# Designing a minibinder for a NIPSNAP family protein from Aeromonas

Target sequence: MKTVEFLQYTLRSGTGNRFYQIMLNISVPLHQAAGIDVVTHGPSDHDPDSYLLVRAFESPELRERSLHAFYQSDAWRKGPREEIINSIEVNVMSVLSMDPAAIDALRHTLYCCEGEAARGGTISSVK

Starting binder sequence: SITVEKDGVTVTVIPNEKGEPLVAELELGDDASKEAIKKGLKLLKKLLKKVKLSKRQRKQIEKKIKKAEKFVDENDDFSEIKYIYFLSP

The two are predicted to dock like this:
Amino acid sequence: MKTVEFLQYTLRSGTGNRFYQIMLNISVPLHQAAGIDVVTHGPSDHDPDSYLLVRAFESPELRERSLHAFYQSDAWRKGPREEIINSIEVNVMSVLSMDPAAIDALRHTLYCCEGEAARGGTISSVK
Amino acid sequence: SITVEKDGVTVTVIPNEKGEPLVAELELGDDASKEAIKKGLKLLKKLLKKVKLSKRQRKQIEKKIKKAEKFVDENDDFSEIKYIYFLSP
């Protein structure tokens, strides 16, 4: 069992595409460099200004320590912090215990189709 | 957002439009004293009384503040700590 954090953001209207680019290109790579497992992240299919971030940790204690170190880091603070905070209107958090197999299923179910649809409106075929 | 700096310690609380906090943190200057940090923690508690928190969220943040107060009392070297956060994105 691992500790999994689900963050649901409501973003300022019209900021979702820019926020996603910041997450893809800056914030998620910084998480990964800090050893934080970002299971999945991205805008909701129903609203580009609704955003999900899922992070996994070995325990509640390691979640606390890992996030403290990350948010304290110069890379975060001098990098994406201001723009991320300024984009978020609402942050709703849930913290769960999850089996590693369930976590792995979350990472693998977010792929869109292999070329018929430009985006995830089509269930992708299993390889 | 609410930012108050005193004696090398900066206290920041960033609420949303509904008054719910998104960020609550202390920034420690290089020469921040133990006393300045303790005053910053007391100020943070005061500022957090002015924001909209659920009973559960308030309990969680108060627990973190008590941990921070204990840590500050038990240590004399804060040179490797630039920030203490209590709520972050």

All structures and binding outcomes here are computed predictions, not laboratory measurements.

## Step 1

Binder S88 lies in a loop against target Y71. What does S88T do to the starting design, the first incumbent?

Result: Predicted binding is stronger, and the variant becomes the incumbent. T88 still rests on target Y71, while binder P89 loses contact with target I84. Threonine's extra methyl group may suit the aromatic neighbour or steady the loop, but the contacts alone do not explain the gain.

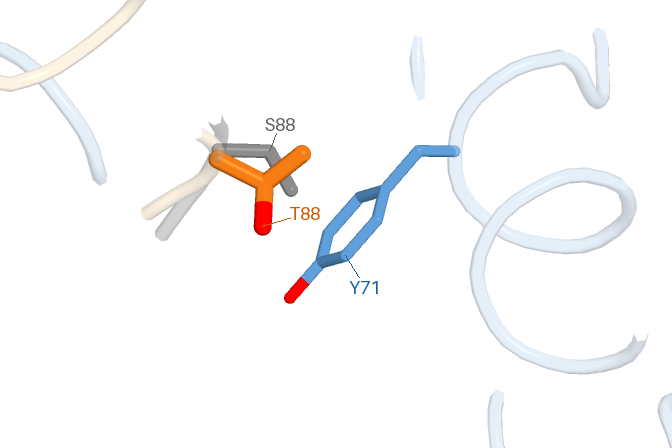
S88T beside target Y71, with the old side chain gray, the new one orange and target residues blue. Dashes in these pictures mark polar contacts in a single prediction; some don't hold up in repeat predictions, and the text doesn't count them.

## Step 2

Binder N16, in a loop, touches target E89 and hydrogen-bonds to its backbone. On the binder's strands, E25 forms salt bridges with target R77 and R81, and Y85 meets target H68. How do N16D, E25M and Y85I fare together?

Result: Computed binding goes down sharply, so the incumbent stays. The variant has no reliable placement on the target. Methionine cannot form the salt bridges, aspartate brings negative charge toward target E89, and isoleucine lacks a ring. Any of these could contribute.

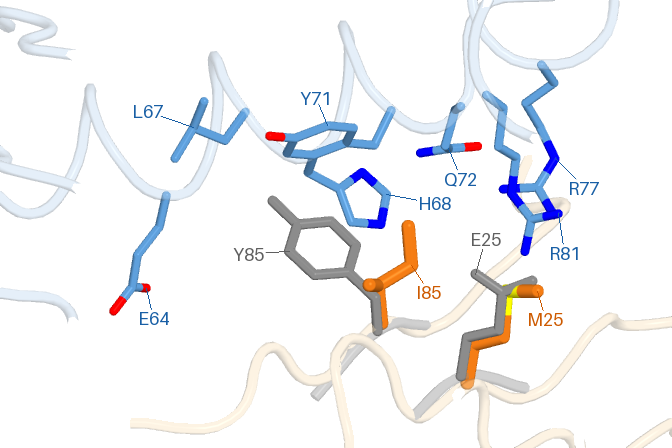
Y85I and E25M, overlaid on the earlier pose, with target residues including H68, Y71, R77 and R81.

## Step 3

Binder E17 sits near the like charge of target E89, and E25 pairs with target R77 and R81. The strand residue Y83 leans on target Q72 and R77, hydrogen-bonds to R77, and bonds through its backbone to target H68. What follows from E17Q, E25L and Y83K?

Result: The combination is predicted to be very harmful and is dropped. No dependable binding mode emerges. Any relief from neutralizing position 17 is probably outweighed by removing an acid and adding a positive charge beside the target's arginines.

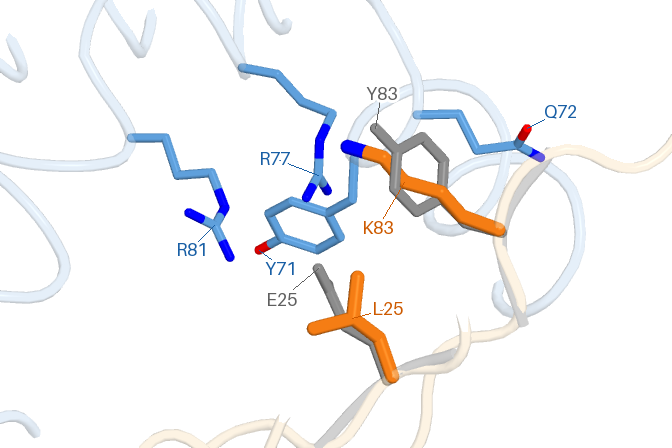
Y83K and E25L, overlaid on the earlier pose, with target Y71, Q72, R77 and R81.

## Step 4

Binder Y85 touches target H68, while the loop residues E20 and S33 make no lasting contact with the target. What is the effect of E20N, S33T and Y85F?

Result: These changes are expected to help, and all three enter the incumbent. F85 lies against target H68, Y71 and Q72, whereas N20 and T33 remain uninvolved. Without its hydroxyl, the ring may settle more closely against this target helix, although the step does not isolate that change.

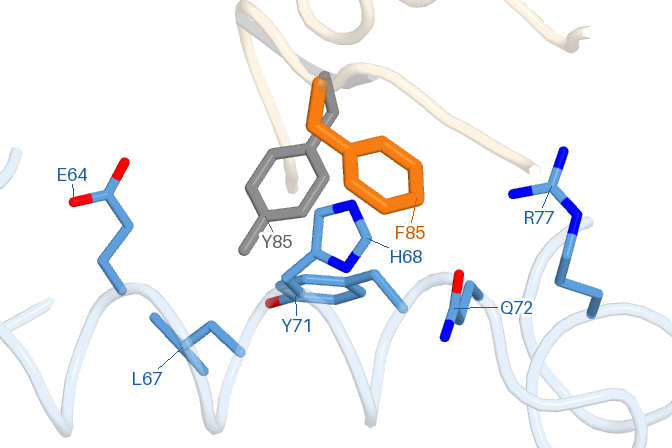
Y85F with target residues including H68, Y71 and Q72.

## Step 5

Binder K67, in the second helix, grazes target E64. Y83 engages target H68, Q72 and R77, and T88 rests on target Y71. How does the design respond to K67G, Y83V and T88V?

Result: The variant is far inferior by the score and is set aside. Its position on the target is uncertain. Valine at 83 has neither tyrosine's reach nor its hydroxyl, glycine may loosen the helix, and position 88 loses a polar group.

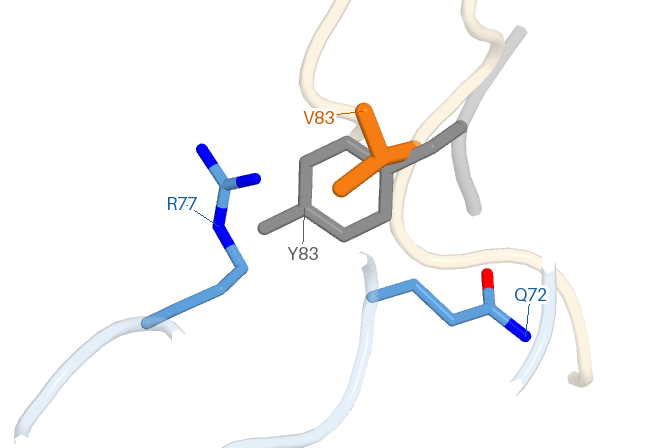
Y83V with target Q72 and R77.

## Step 6

Binder N16 bonds to the backbone of target E89, the strand residue L22 touches target I88, and Y83 meets target H68, Q72 and R77. What happens with N16E, L22P and Y83A?

Result: Predicted binding is much weaker, leaving the incumbent in place. The model finds no convincing arrangement for the complex. Each change carries a plausible cost: glutamate may repel target E89, proline tends to disrupt a strand, and alanine removes the ring beside target R77.

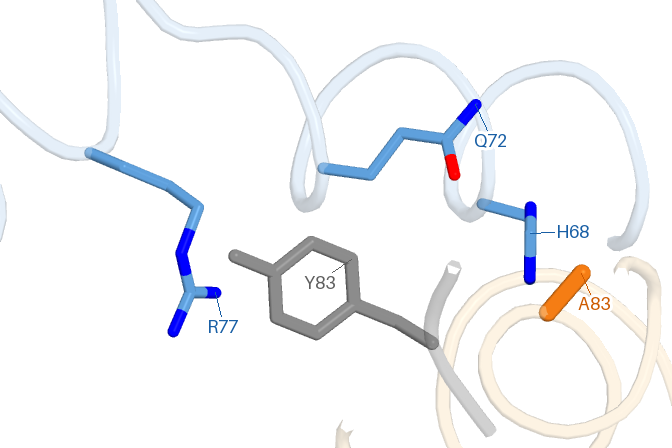
Y83A, overlaid on the earlier pose, with target H68, Q72 and R77.

## Step 7

Binder G8 lies in a loop, P15 in the second strand and F71 in the second helix, and none is in sustained contact with the target. What do G8N, P15F and F71L do?

Result: Computed binding goes up, and the incumbent takes all three changes. The new residues also stay off the target. However, binder N20 gains a hydrogen bond to the backbone of target E89, and binder E17 no longer sits near that residue's negative charge. Replacing the proline may let the adjoining loop rearrange, but the three changes are not tested separately.

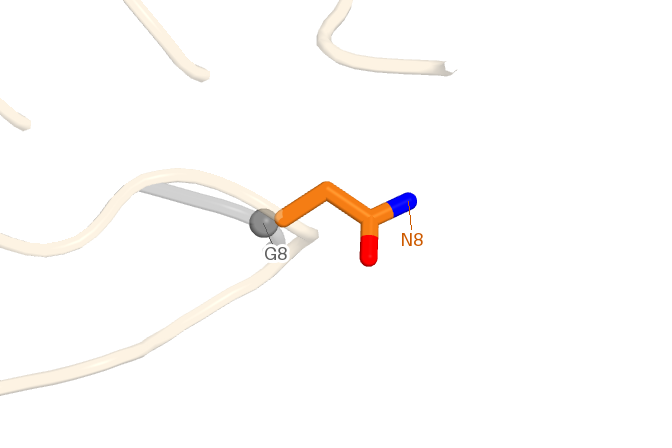
G8N, with no target residue near enough to be drawn.

## Step 8

In the binder's third strand, V23 touches target I85 and L28 has no regular target partner. Binder F85 covers target H68, Y71 and Q72. How do V23I, L28W and F85Y compare with the incumbent?

Result: The set is expected to hurt considerably and is not kept. The binder cannot be placed with confidence. Earlier incumbents accommodate tyrosine at 85, so its return seems an incomplete explanation. Extra bulk at 23 or 28 may disturb the binder's sheet or its fit.

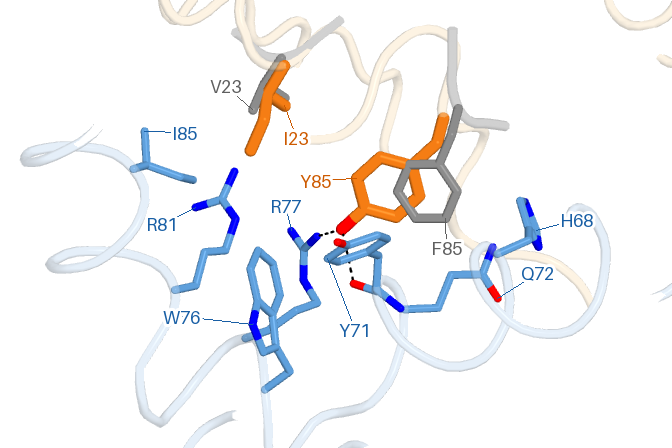
F85Y and V23I with target residues including H68, Y71, Q72 and I85.

## Step 9

Binder K45, in the first helix, makes no persistent target contact. F85 lies against target H68, Y71 and Q72, and T88 against target Y71. What comes of K45E, F85V and T88F?

Result: By the score, this variant is greatly inferior, and the incumbent stands. No trustworthy complex is predicted. Valine probably covers too little of the target helix, while phenylalanine at 88 may fit poorly where a small residue sat.

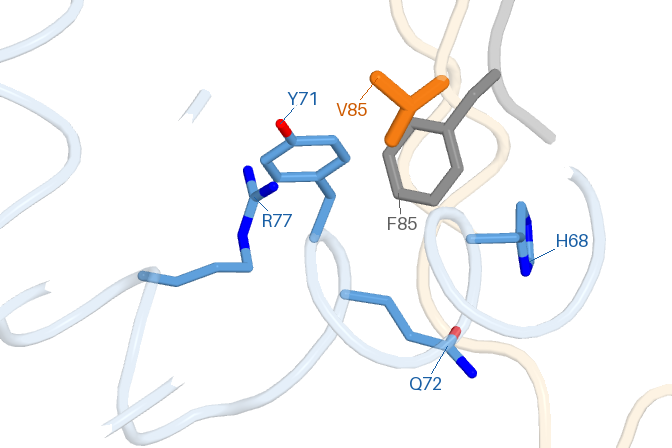
F85V with target H68, Y71, Q72 and R77.

## Step 10

The binder's strand residues I14, L22 and V23 all touch target I85, and L22 also reaches target I88. What is the outcome of I14Y, L22I and V23I?

Result: Predicted binding weakens greatly, so the changes are discarded. All three new residues still meet target I85. Y14 also lies against target R81 and hydrogen-bonds to it, but I22 loses target I88. This hydrophobic cluster may depend on precise side-chain shape, and a new hydrogen bond does not guarantee a better prediction.

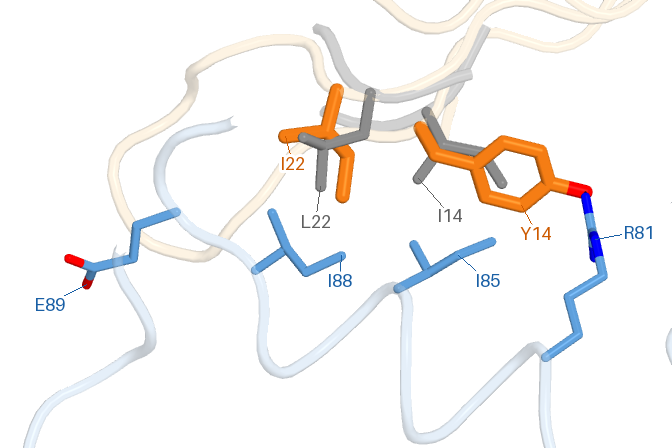
L22I and I14Y with target R81, I85, I88 and E89.

## Step 11

Binder E25 forms salt bridges with target R77 and R81, F85 meets target H68, Y71 and Q72, and T88 touches target Y71. Where do E25P, F85Q and T88F lead?

Result: Computed binding drops steeply, and the incumbent is retained. The binder adopts a different pose, with P25 disengaged. Q85 touches target N91 and M93 and forms a backbone-to-backbone hydrogen bond with N91, while F88 only brushes target R81 and I85. Losing both the salt bridges and the ring at 85 probably leaves too little to hold the original orientation.

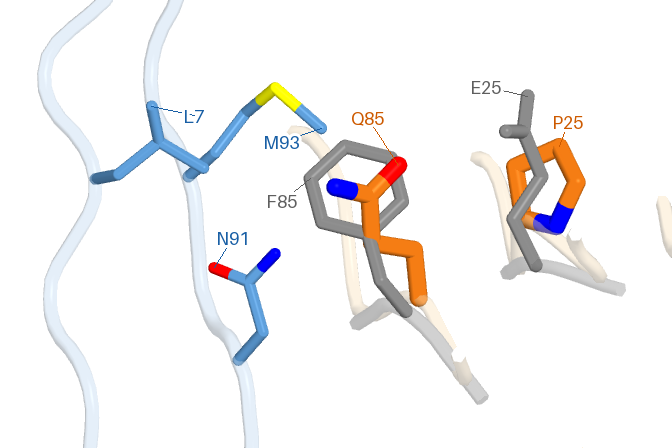
F85Q and E25P, with the old binder overlaid on the new pose, near target L7, N91 and M93.

## Step 12

Binder I14, in the second strand, rests against target I85. What does I14D do on its own?

Result: This single change is predicted to be severely harmful and is rejected. The binder no longer has a well-defined position. Aspartate puts a charge against a hydrophobic side chain, where shedding water is costly, and it also suits strands poorly. Nearby target R81 apparently cannot compensate.

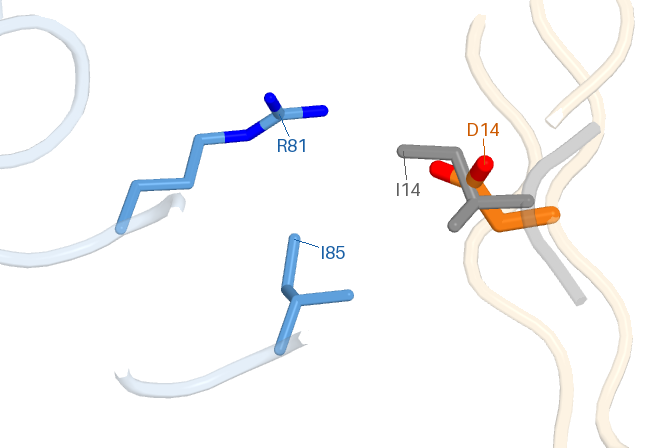
I14D, overlaid on the earlier pose, with target R81 and I85.

## Step 13

Binder E17 now has no stable target contact, K67 forms a salt bridge with target E64, and F85 sits on target H68, Y71 and Q72. How do E17Y, K67F and F85T perform?

Result: Much weaker binding is predicted, and the incumbent remains. The complex is left unresolved. Phenylalanine at 67 cannot pair with the target's acid, and threonine at 85 offers little surface in place of the ring, so both losses may matter.

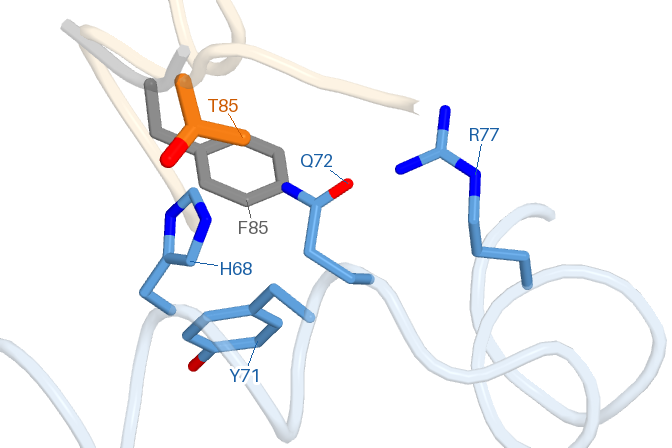
F85T with target H68, Y71, Q72 and R77.

## Step 14

Binder K18, in a loop, touches target E89, and E25 pairs with target R77 and R81. The terminal P89 nestles against target Y71, W76 and I85, with a backbone hydrogen bond to Y71. What do K18H, E25N and P89Q bring?

Result: Together they are expected to hurt badly, and none is adopted. No credible docking arrangement appears. Asparagine lacks the charge for the arginines, histidine is a weaker partner for an acid than lysine, and flexible, polar glutamine may suit the hydrophobic patch less than proline.

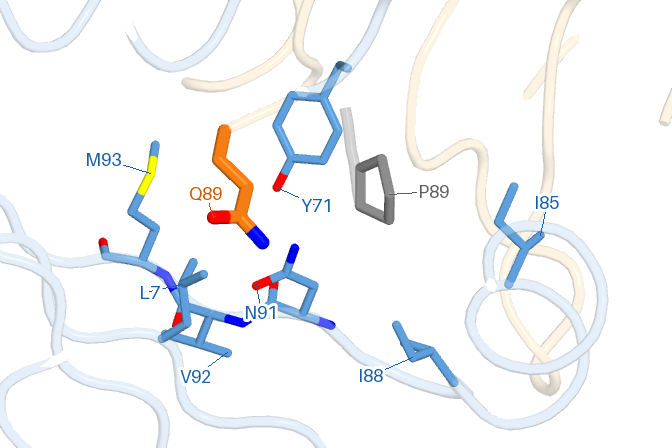
P89Q, overlaid on the earlier pose, with target residues including Y71, I85 and I88.

## Step 15

Binder L53 sits in a loop without a consistent target contact. T88 touches target Y71, and P89 meets target Y71, W76 and I85. What is the effect of L53M, T88N and P89F?

Result: The variant is markedly inferior by the score, so the incumbent holds. M53 stays uninvolved. N88 leaves target Y71, touches target M93 and bonds through its backbone to target N91. F89 keeps proline's partners and adds a backbone hydrogen bond to target R55. The contacts do not readily explain so large a drop, though the tail may be strained or miss proline's rigidity.

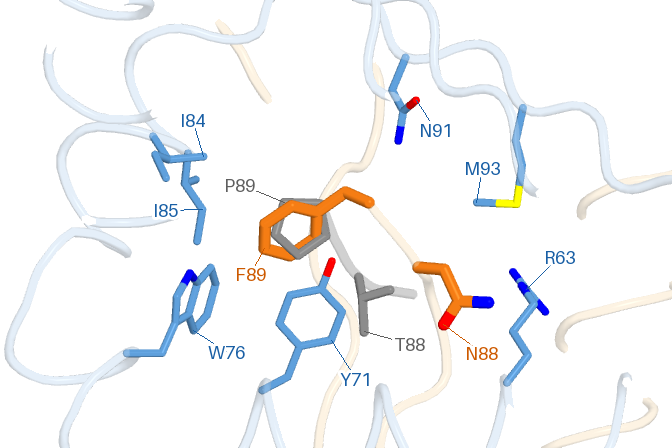
P89F and T88N with target residues including Y71, W76, I85, N91 and M93.

## Step 16

Binder V23 touches target I85, E25 pairs with target R77 and R81, and F85 lies along target H68, Y71 and Q72. What happens with V23D, E25Q and F85W?

Result: Computed binding falls a long way, and the incumbent is unchanged. The prediction settles on no firm placement. Aspartate brings charge into the hydrophobic cluster, glutamine gives up the salt bridges, and tryptophan may be too large. Their separate costs are unknown.

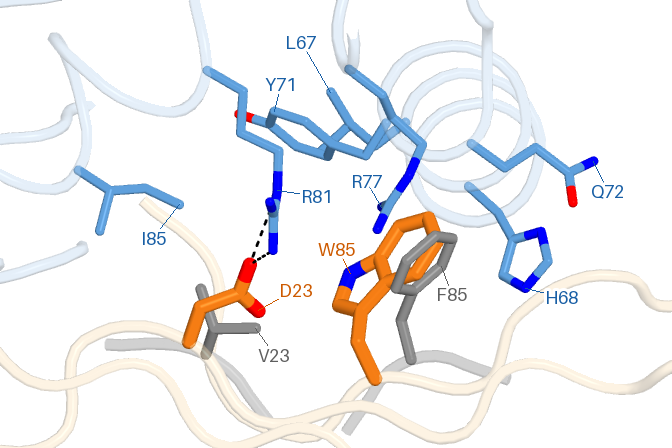
F85W and V23D with target residues including H68, Y71, Q72 and I85.

## What the predictions favor

The best design comes from step 7 and carries G8N, P15F, E20N, S33T, F71L, Y85F and S88T. Its predicted binding is far stronger than that of the start, and its modelled interface is confident.

Final binder sequence: SITVEKDNVTVTVIFNEKGNPLVAELELGDDATKEAIKKGLKLLKKLLKKVKLSKRQRKQIEKKIKKAEKLVDENDDFSEIKYIFFLTP

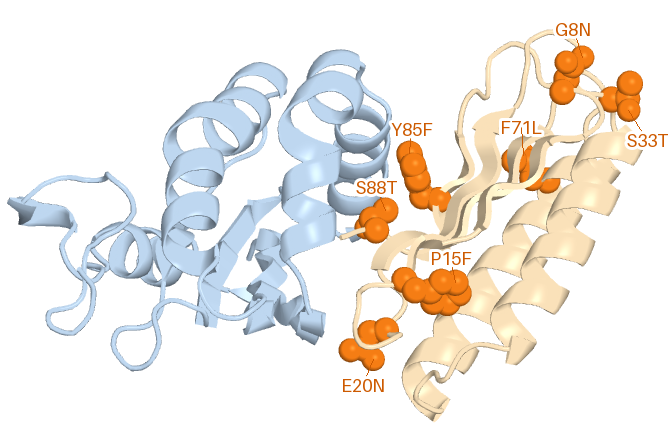
The final complex, with the target pale blue, the binder pale orange and side chains that differ from the start as orange spheres.

The predictions favor aliphatic side chains around target I85 and I88, supplied by binder I14, L22 and V23. Along the target helix bearing H68, Y71 and Q72, they favor phenylalanine at binder position 85 and tyrosine at 83, which also hydrogen-bonds to target R77. A compact tail of binder T88 and P89 meets target Y71, with the proline also reaching target W76 and I85.

The favored polar contacts are an acid at binder position 25 for target R77 and R81, and a lysine at 67 for target E64. Binder N16 and N20 hydrogen-bond to the target backbone at E89, with binder K18 alongside.

The predictions argue against charge or extra bulk in the hydrophobic cluster, losing either aromatic ring, neutralizing binder E25, enlarging the tail residues and placing acids beside target E89. Only the benefit of S88T and the cost of I14D are isolated, so the other preferences are inferences from combined changes.